The target is a bacterial HTH-type transcriptional regulator, possibly just one domain of it.

Target sequence: MTSVNYPLLEEFQAKTVQEFSKTLEMFGLTSGDARLFIILYIHPFPMTLDDMSKASGKSKTSMSTGIRSLLEQGLVERVWVKGKRKDFYQANKNLYLSFLSSFIEKWIQQADEQKDNLERLQAEMAASNYELVEEGSAEEADLLYEKAEEMKVFQACVTEAFTKILALKEDEVN

Starting minibinder: SARARAILRRMREFREIREDLMSYMERLLRRLRRRVRERGDELDAAMIRYVENFSPFFEAVYFLFNISSSLLLRAS

A model of the two together, with the target as the first chain:
Amino acid sequence: MTSVNYPLLEEFQAKTVQEFSKTLEMFGLTSGDARLFIILYIHPFPMTLDDMSKASGKSKTSMSTGIRSLLEQGLVERVWVKGKRKDFYQANKNLYLSFLSSFIEKWIQQADEQKDNLERLQAEMAASNYELVEEGSAEEADLLYEKAEEMKVFQACVTEAFTKILALKEDEVN
Amino acid sequence: SARARAILRRMREFREIREDLMSYMERLLRRLRRRVRERGDELDAAMIRYVENFSPFFEAVYFLFNISSSLLLRAS
Repeated sequence: MTSVNYPLLEEFQAKTVQEFSKTLEMFGLTSGDARLFIILYIHPFPMTLDDMSKASGKSKTSMSTGIRSLLEQGLVERVWVKGKRKDFYQANKNLYLSFLSSFIEKWIQQADEQKDNLERLQAEMAASNYELVEEGSAEEADLLYEKAEEMKVFQACVTEAFTKILALKEDEVN
Repeated sequence: SARARAILRRMREFREIREDLMSYMERLLRRLRRRVRERGDELDAAMIRYVENFSPFFEAVYFLFNISSSLLLRAS
């Protein structure tokens, strides 16, 4: 199957790669690295640097740089193919353990920090109530306190969801 | 296989977690939008933007989880 024979299919494949790449860029990948990963993910077999160069239309040197970056980030793994001396690469089968879970854990950490900061702010507002009454802003401060509470509830719900999602990786062992 | 069934079960569980979170976020946004319409509250509007900006991030996590699960299924 060659994309030269099916130009409309080739266009749809390129647009698919582009859209999937945007998701990975949200996690801090360069557009080049994101596109290279998606090429490796959708390709049915492990790829050499030559295969990647042909699929991407970029040089082998660019592919070598990109693959090294993806290896360091845990998105790609090197594989051995029997009877072949060339290096082959594919999307890391343990992507969830090696890449995704760290972002979930980082989000949970940031949500906990926000919760702590909002609690300090709420405590400061409560401790300053007399001064807030004197300046005539106590009612508005009470509303701000309640908005902080709503944000804390939102982050608690997100943290609960992510904690359940992290527990799913523990089940992979079985 | 038992491994494949476990992977599919985890995918279903994630989908349920996503549905529960999305349902909560939809109710929260509805409440905030009502308050903005009634009172013009700028902090409620900012919170709407924050929650709406979070949704694509969570969808990206869901997408990558499905990619990881797909790769594990091919390996099993």

All structures and binding changes here come from a computational model that evaluates predicted interfaces, and none has been measured.

## Trial 1: Positions 28 and 70

Do the binder substitutions L28Y and S70D weaken the interaction? No, it is predicted to tighten. Y28 keeps leucine's contact with target F154 and adds a hydrogen bond to target E150. D70 hydrogen-bonds to target Y41, which serine only grazed. Either new bond could explain the gain. This design becomes the template, the best so far and the base for further substitutions.

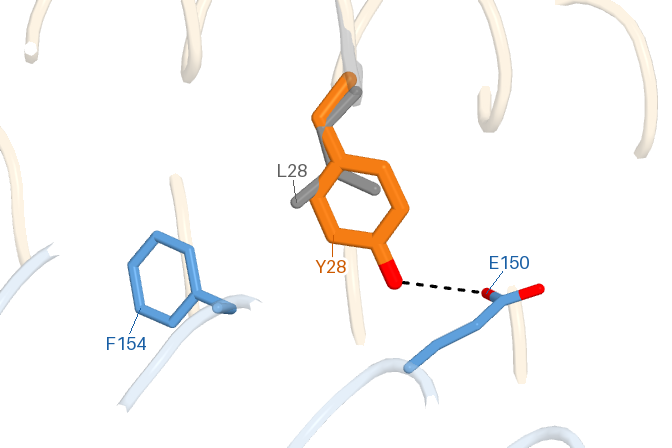
L28Y beside target E150 and F154, with the old side chain gray, the new one orange and target residues blue. These views use one predicted model apiece and draw its polar contacts as dashes; the description keeps to bonds found in a majority of the models.

## Trial 2: Positions 17, 70 and 72

If I17L, D70G and L72V were made, would binding suffer? Yes, predicted binding would suffer badly. I17 lies against target A161, K164 and I165, while the differently branched leucine reaches only K164. Glycine gives up the bond to target Y41 and tends to destabilize helices. Position 72 had little contact to lose. The template stays.

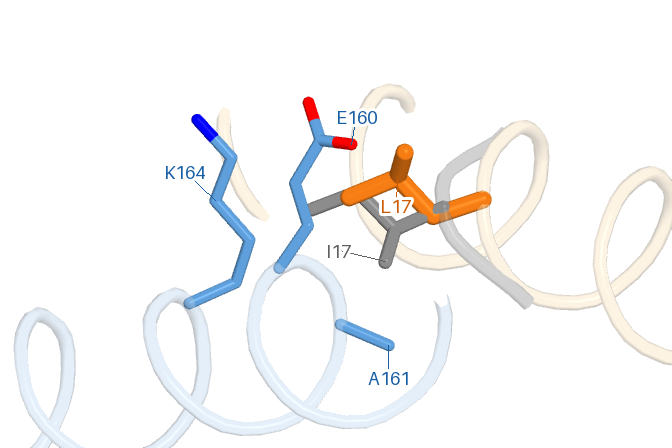
I17L near target E160, A161 and K164, with the old binder laid onto the new pose.

## Trial 3: Positions 54 and 60

Do F54I and A60M sacrifice binding strength? Yes, predicted strength drops. I54 keeps target W107, F154 and V158 but misses F162. M60 trades alanine's neighbors, target M26 and F27, for L29 and F103, and nearby binder residues lose contacts too. Crowding at 60 or a poor shape at 54 may be responsible. Neither is kept.

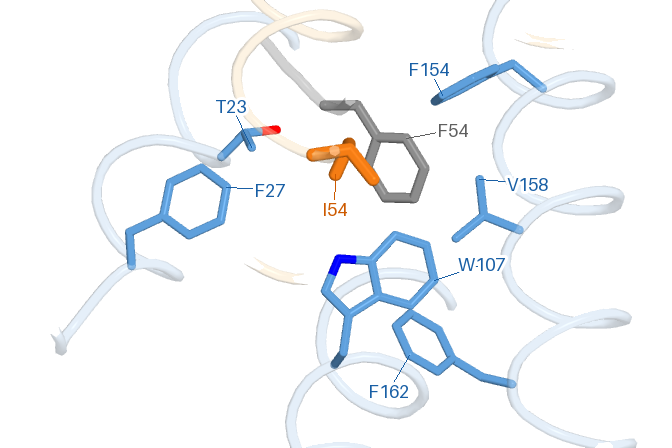
F54I among target T23, F27, W107, F154, V158 and F162.

## Trial 4: Positions 28, 67 and 70

Would Y28L, I67L and D70S disrupt binding? Yes, the model expects weaker binding. The reversions at 28 and 70 remove the hydrogen bonds to target E150 and Y41, a plausible cause. L67 exchanges target F37 for F20, with an effect that cannot be separated out. The template is unchanged.

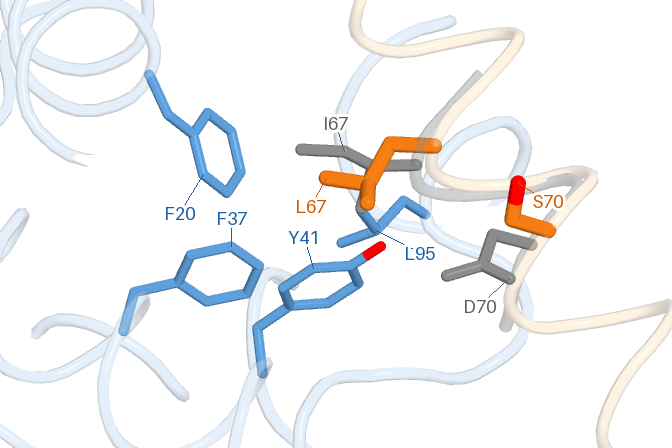
I67L and D70S with target F20, F37, Y41 and L95.

## Trial 5: Positions 47, 63 and 70

True or false: with M47I, F63W and D70M, the binder no longer binds as well as the template. True, it is predicted to bind less well. The pose shifts, and I47 meets target M151 and F20 in place of M151 and F154. The bulkier W63 loses phenylalanine's hold on target F20 and T23, while M70 cannot replace aspartate's bond to target Y41. All are discarded.

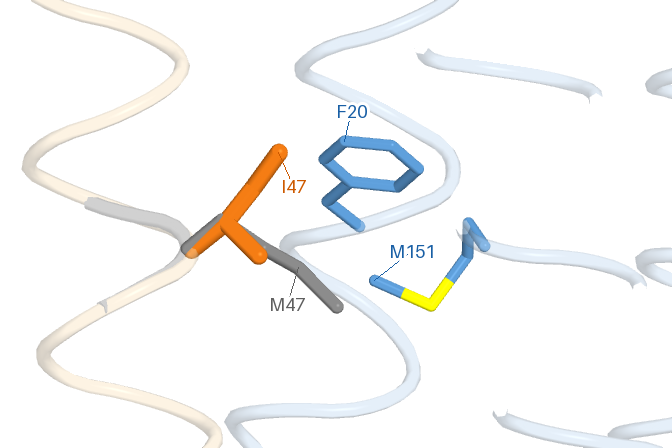
M47I near target F20 and M151, with the old binder laid onto the new pose.

## Trial 6: Positions 10, 54 and 70

Do R10V, F54S and D70F weaken the interaction? Yes, the modelled interaction is much weaker. Small, polar S54 retains only target F154, probably leaving the hydrophobic patch around W107, V158 and F162 underfilled. V10 keeps target L168 but loses E172, and F70 has no lasting contact. The template stands.

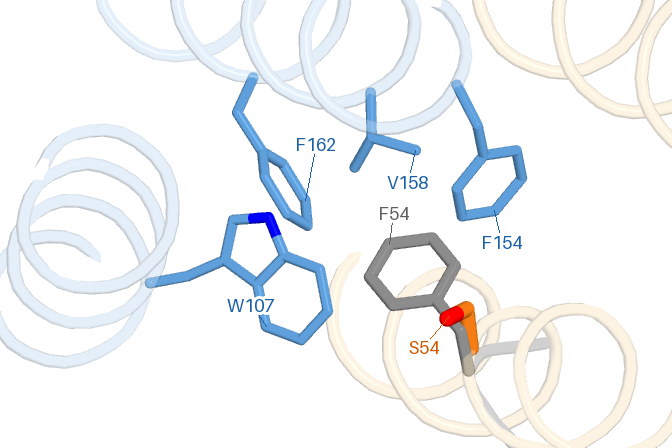
F54S facing target W107, F154, V158 and F162.

## Trial 7: Positions 35 and 60

If R35E and A60K were made, would binding suffer? Yes, in the model it would. Binder R35 forms a salt bridge with target E150, and glutamate turns that attraction into likely repulsion, although it removes a positive charge near target K147. K60 keeps target M26 but loses F27, again hinting that long side chains fit poorly here. Neither carries forward.

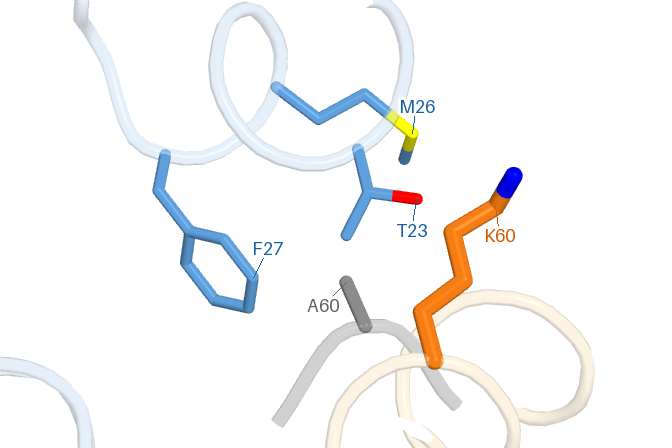
A60K beside target T23, M26 and F27.

## Trial 8: Positions 35, 64 and 67

Do R35I, L64I and I67F sacrifice binding strength? Yes, predicted strength falls sharply, and the binder cannot be placed reliably. In the template, L64 nestles against target L24, F27, F99 and L100, and I67 against F37, Y41 and L95. Altered branching or a rigid ring might spoil that fit, and isoleucine cannot form a salt bridge with target E150. The cause remains uncertain, and the template stays.

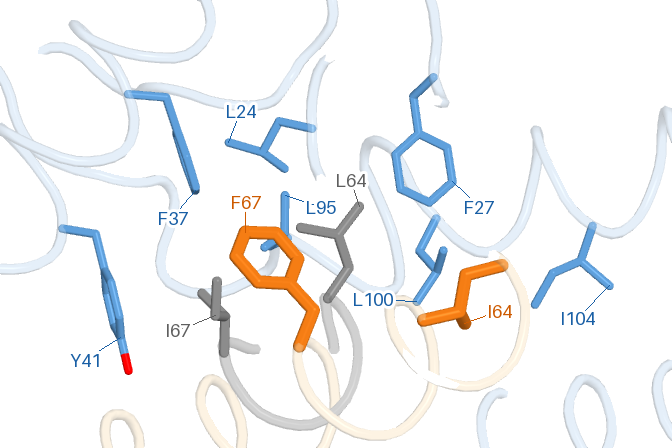
L64I and I67F laid onto the earlier pose, among target L24, F27, F37, Y41, L95, L100 and I104.

## Trial 9: Positions 50 and 74

Would Y50W and R74W disrupt binding? Yes, the predicted disruption is severe. W50 keeps target F154 but loses M151 and tyrosine's hydrogen bond to Q155. Binder R74 donates a hydrogen bond to the backbone of target Y41, whereas tryptophan merely brushes P44. The large rings seem unable to reproduce these polar contacts, and both are dropped.

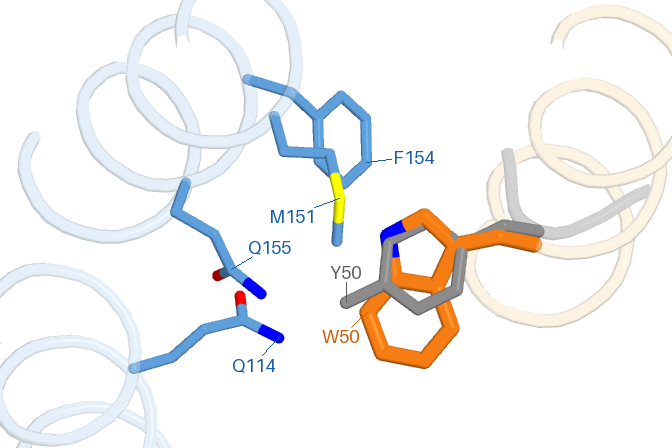
Y50W with target Q114, M151, F154 and Q155.

## Trial 10: Positions 57, 71 and 72

True or false: with F57L, L71E and L72F, the binder no longer binds as well as the template. True, its predicted binding is far poorer. L57 keeps target F103 but leaves W107 and F162 for M26 and F27, suggesting that a ring suits this aromatic cluster better. Charged E71 abandons leucine's packing against target Y41 and A91, and F72 finds no steady partner. None is retained.

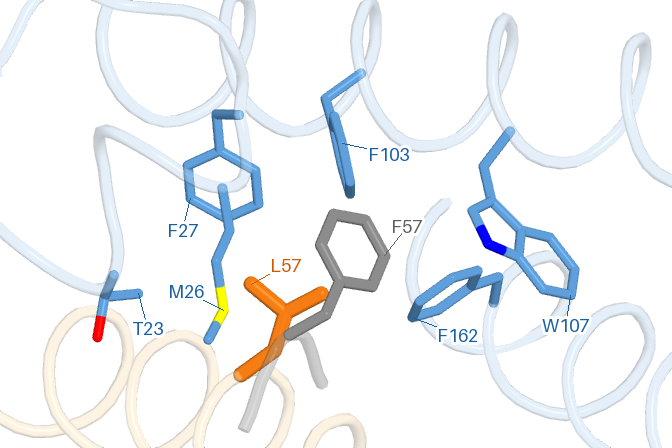
F57L among target T23, M26, F27, F103, W107 and F162.

## Trial 11: Positions 21, 57 and 67

Do L21E, F57W and I67F weaken the interaction? Yes, the prediction is much worse, with no trustworthy pose. Glutamate puts a charge where leucine covered target C157, V158 and A161, a largely nonpolar surface. The larger residues at 57 and 67 may also crowd their sites, so the cause is unresolved. The template remains.

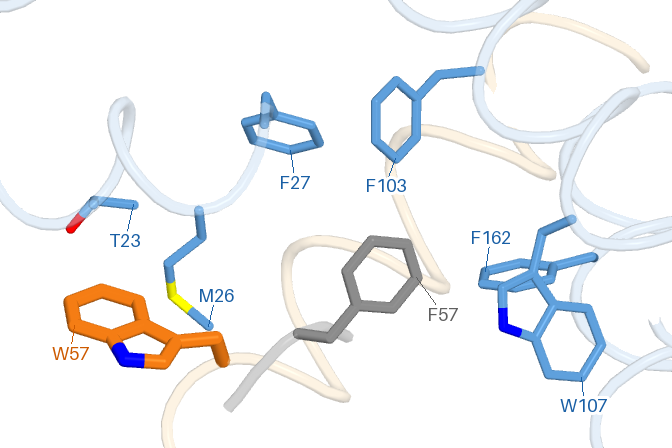
F57W laid onto the earlier pose, among target T23, M26, F27, F103, W107 and F162.

## Trial 12: Positions 56 and 64

If P56R and L64M were made, would binding suffer? No, predicted binding would improve. R56 has less contact with target M26 than proline did, and M64 keeps target L24, F27 and L100 while losing F99. These contacts do not explain the gain. Removing proline may help the binder's second helix, or flexible methionine may settle in more comfortably. Both enter the template.

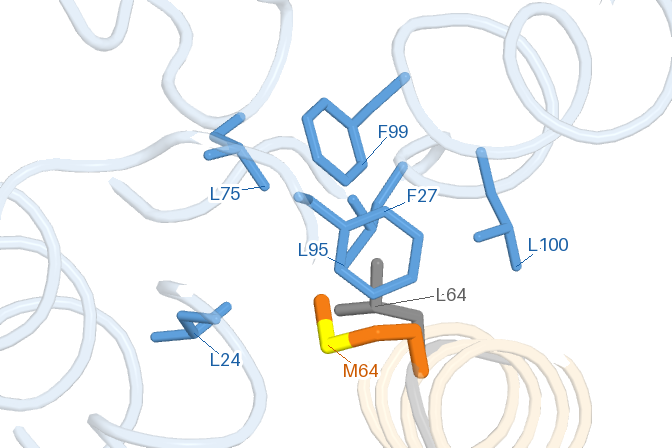
L64M with target L24, F27, L75, L95, F99 and L100.

## Trial 13: Positions 65 and 72

Do F65Y and L72Q sacrifice binding strength? No, predicted strength is about the same. Y65 rests against target Y96 as phenylalanine did, so the hydroxyl appears tolerated. Position 72 stays at the fringe, skimming target K93 with either side chain. The template is kept as it is.

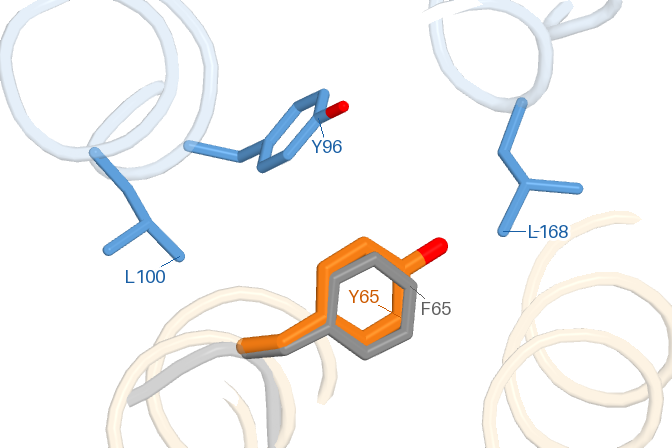
F65Y near target Y96, L100 and L168.

## Trial 14: Positions 54, 57 and 65

Would F54L, F57Y and F65Y disrupt binding? No, together they enhance predicted binding. Y57 preserves phenylalanine's contacts with target F27, W107 and F162, and Y65 adds target L100 to Y96. L54 loses target F162, just as isoleucine did, so that loss alone is unlikely to explain trial 3. Binder V61 now reaches target F162 and binder F58 reaches target A161, suggesting a shared repacking. All three join the template.

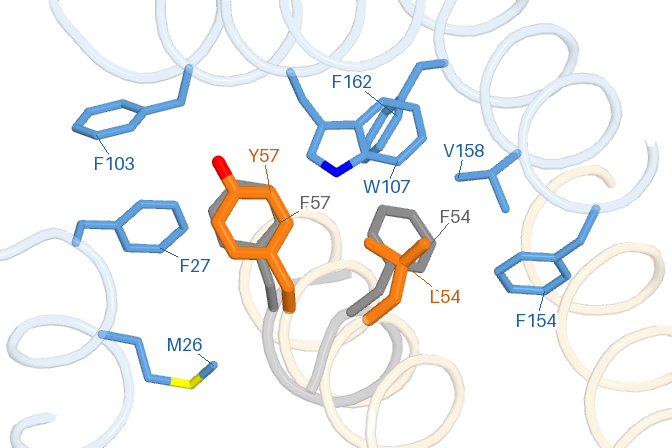
F57Y and F54L among target M26, F27, F103, W107, F154, V158 and F162.

## Trial 15: Positions 64 and 74

True or false: with M64F and R74W, the binder no longer binds as well as the template. True, the predicted loss is large. F64 keeps methionine's partners and adds target L95, but binder V61 and I67 lose contacts, perhaps through crowding. W74 again forfeits the backbone hydrogen bond to target Y41. Neither is adopted.

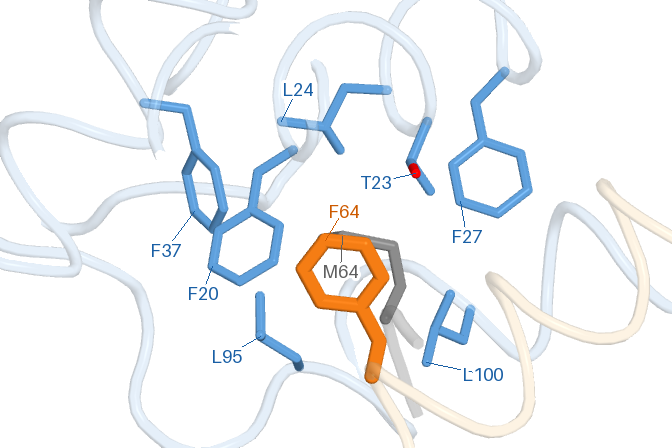
M64F among target F20, T23, L24, F27, F37, L95 and L100.

## Trial 16: Positions 41, 56 and 75

Do D41E, R56A and A75D weaken the interaction? No, the predicted interaction is essentially unaffected. Binder E41 preserves the salt bridge to target K147, and A56, like arginine, only skims target M26. D75 gains a salt bridge to target K93 without evident net benefit. The template is unchanged.

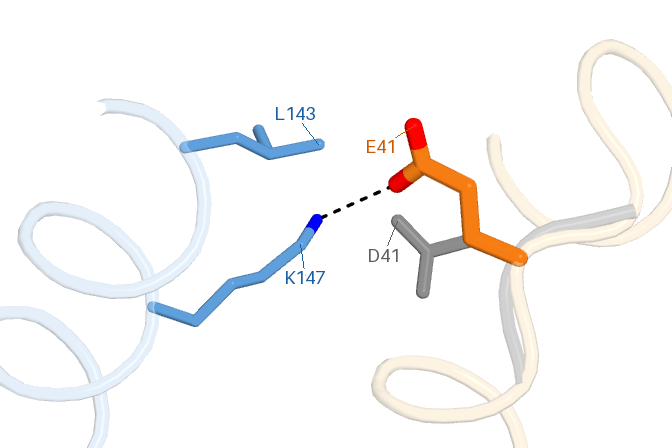
D41E beside target L143 and K147.

## What this target wants

The best design comes from trial 14 and carries L28Y, F54L, P56R, F57Y, L64M, F65Y and S70D. It is predicted to bind far better than the start, with a confidently modelled interface.

Final sequence: SARARAILRRMREFREIREDLMSYMERYLRRLRRRVRERGDELDAAMIRYVENLSRYFEAVYFMYNISSDLLLRAS

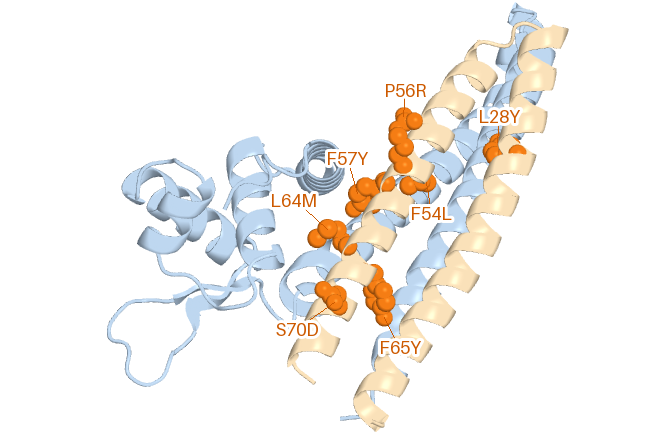
The final complex, with the target pale blue, the binder pale orange and side chains that differ from the start as orange spheres.

Because substitutions came in groups, preferences at single positions are inferences. The predictions favor a closely fitted hydrophobic core. On the binder's first helix, F14, I17, L21 and Y24 cover the target helix running through F154 to L168. On the second, they favor leucine at 54 with tyrosine at 57 beside target W107, a small residue at 60, and methionine at 64 against target L24, F27 and L100. Binder M47, Y50, F58, V61, F63, Y65, I67 and L71 extend this surface.

Around the core, the predictions favor polar partners: binder Y28 and R35 for target E150, an acid at binder 41 for target K147, and binder D70 and R74 for target Y41. Binder 72 and 75 appear more forgiving, as does 56 once proline is gone.

The changes to avoid, judging by the poorer predictions, are acids at binder 21, 35 or 71, serine at 54, long side chains at 60, phenylalanine at 64 or 67, and tryptophan at 50, 57, 63 or 74.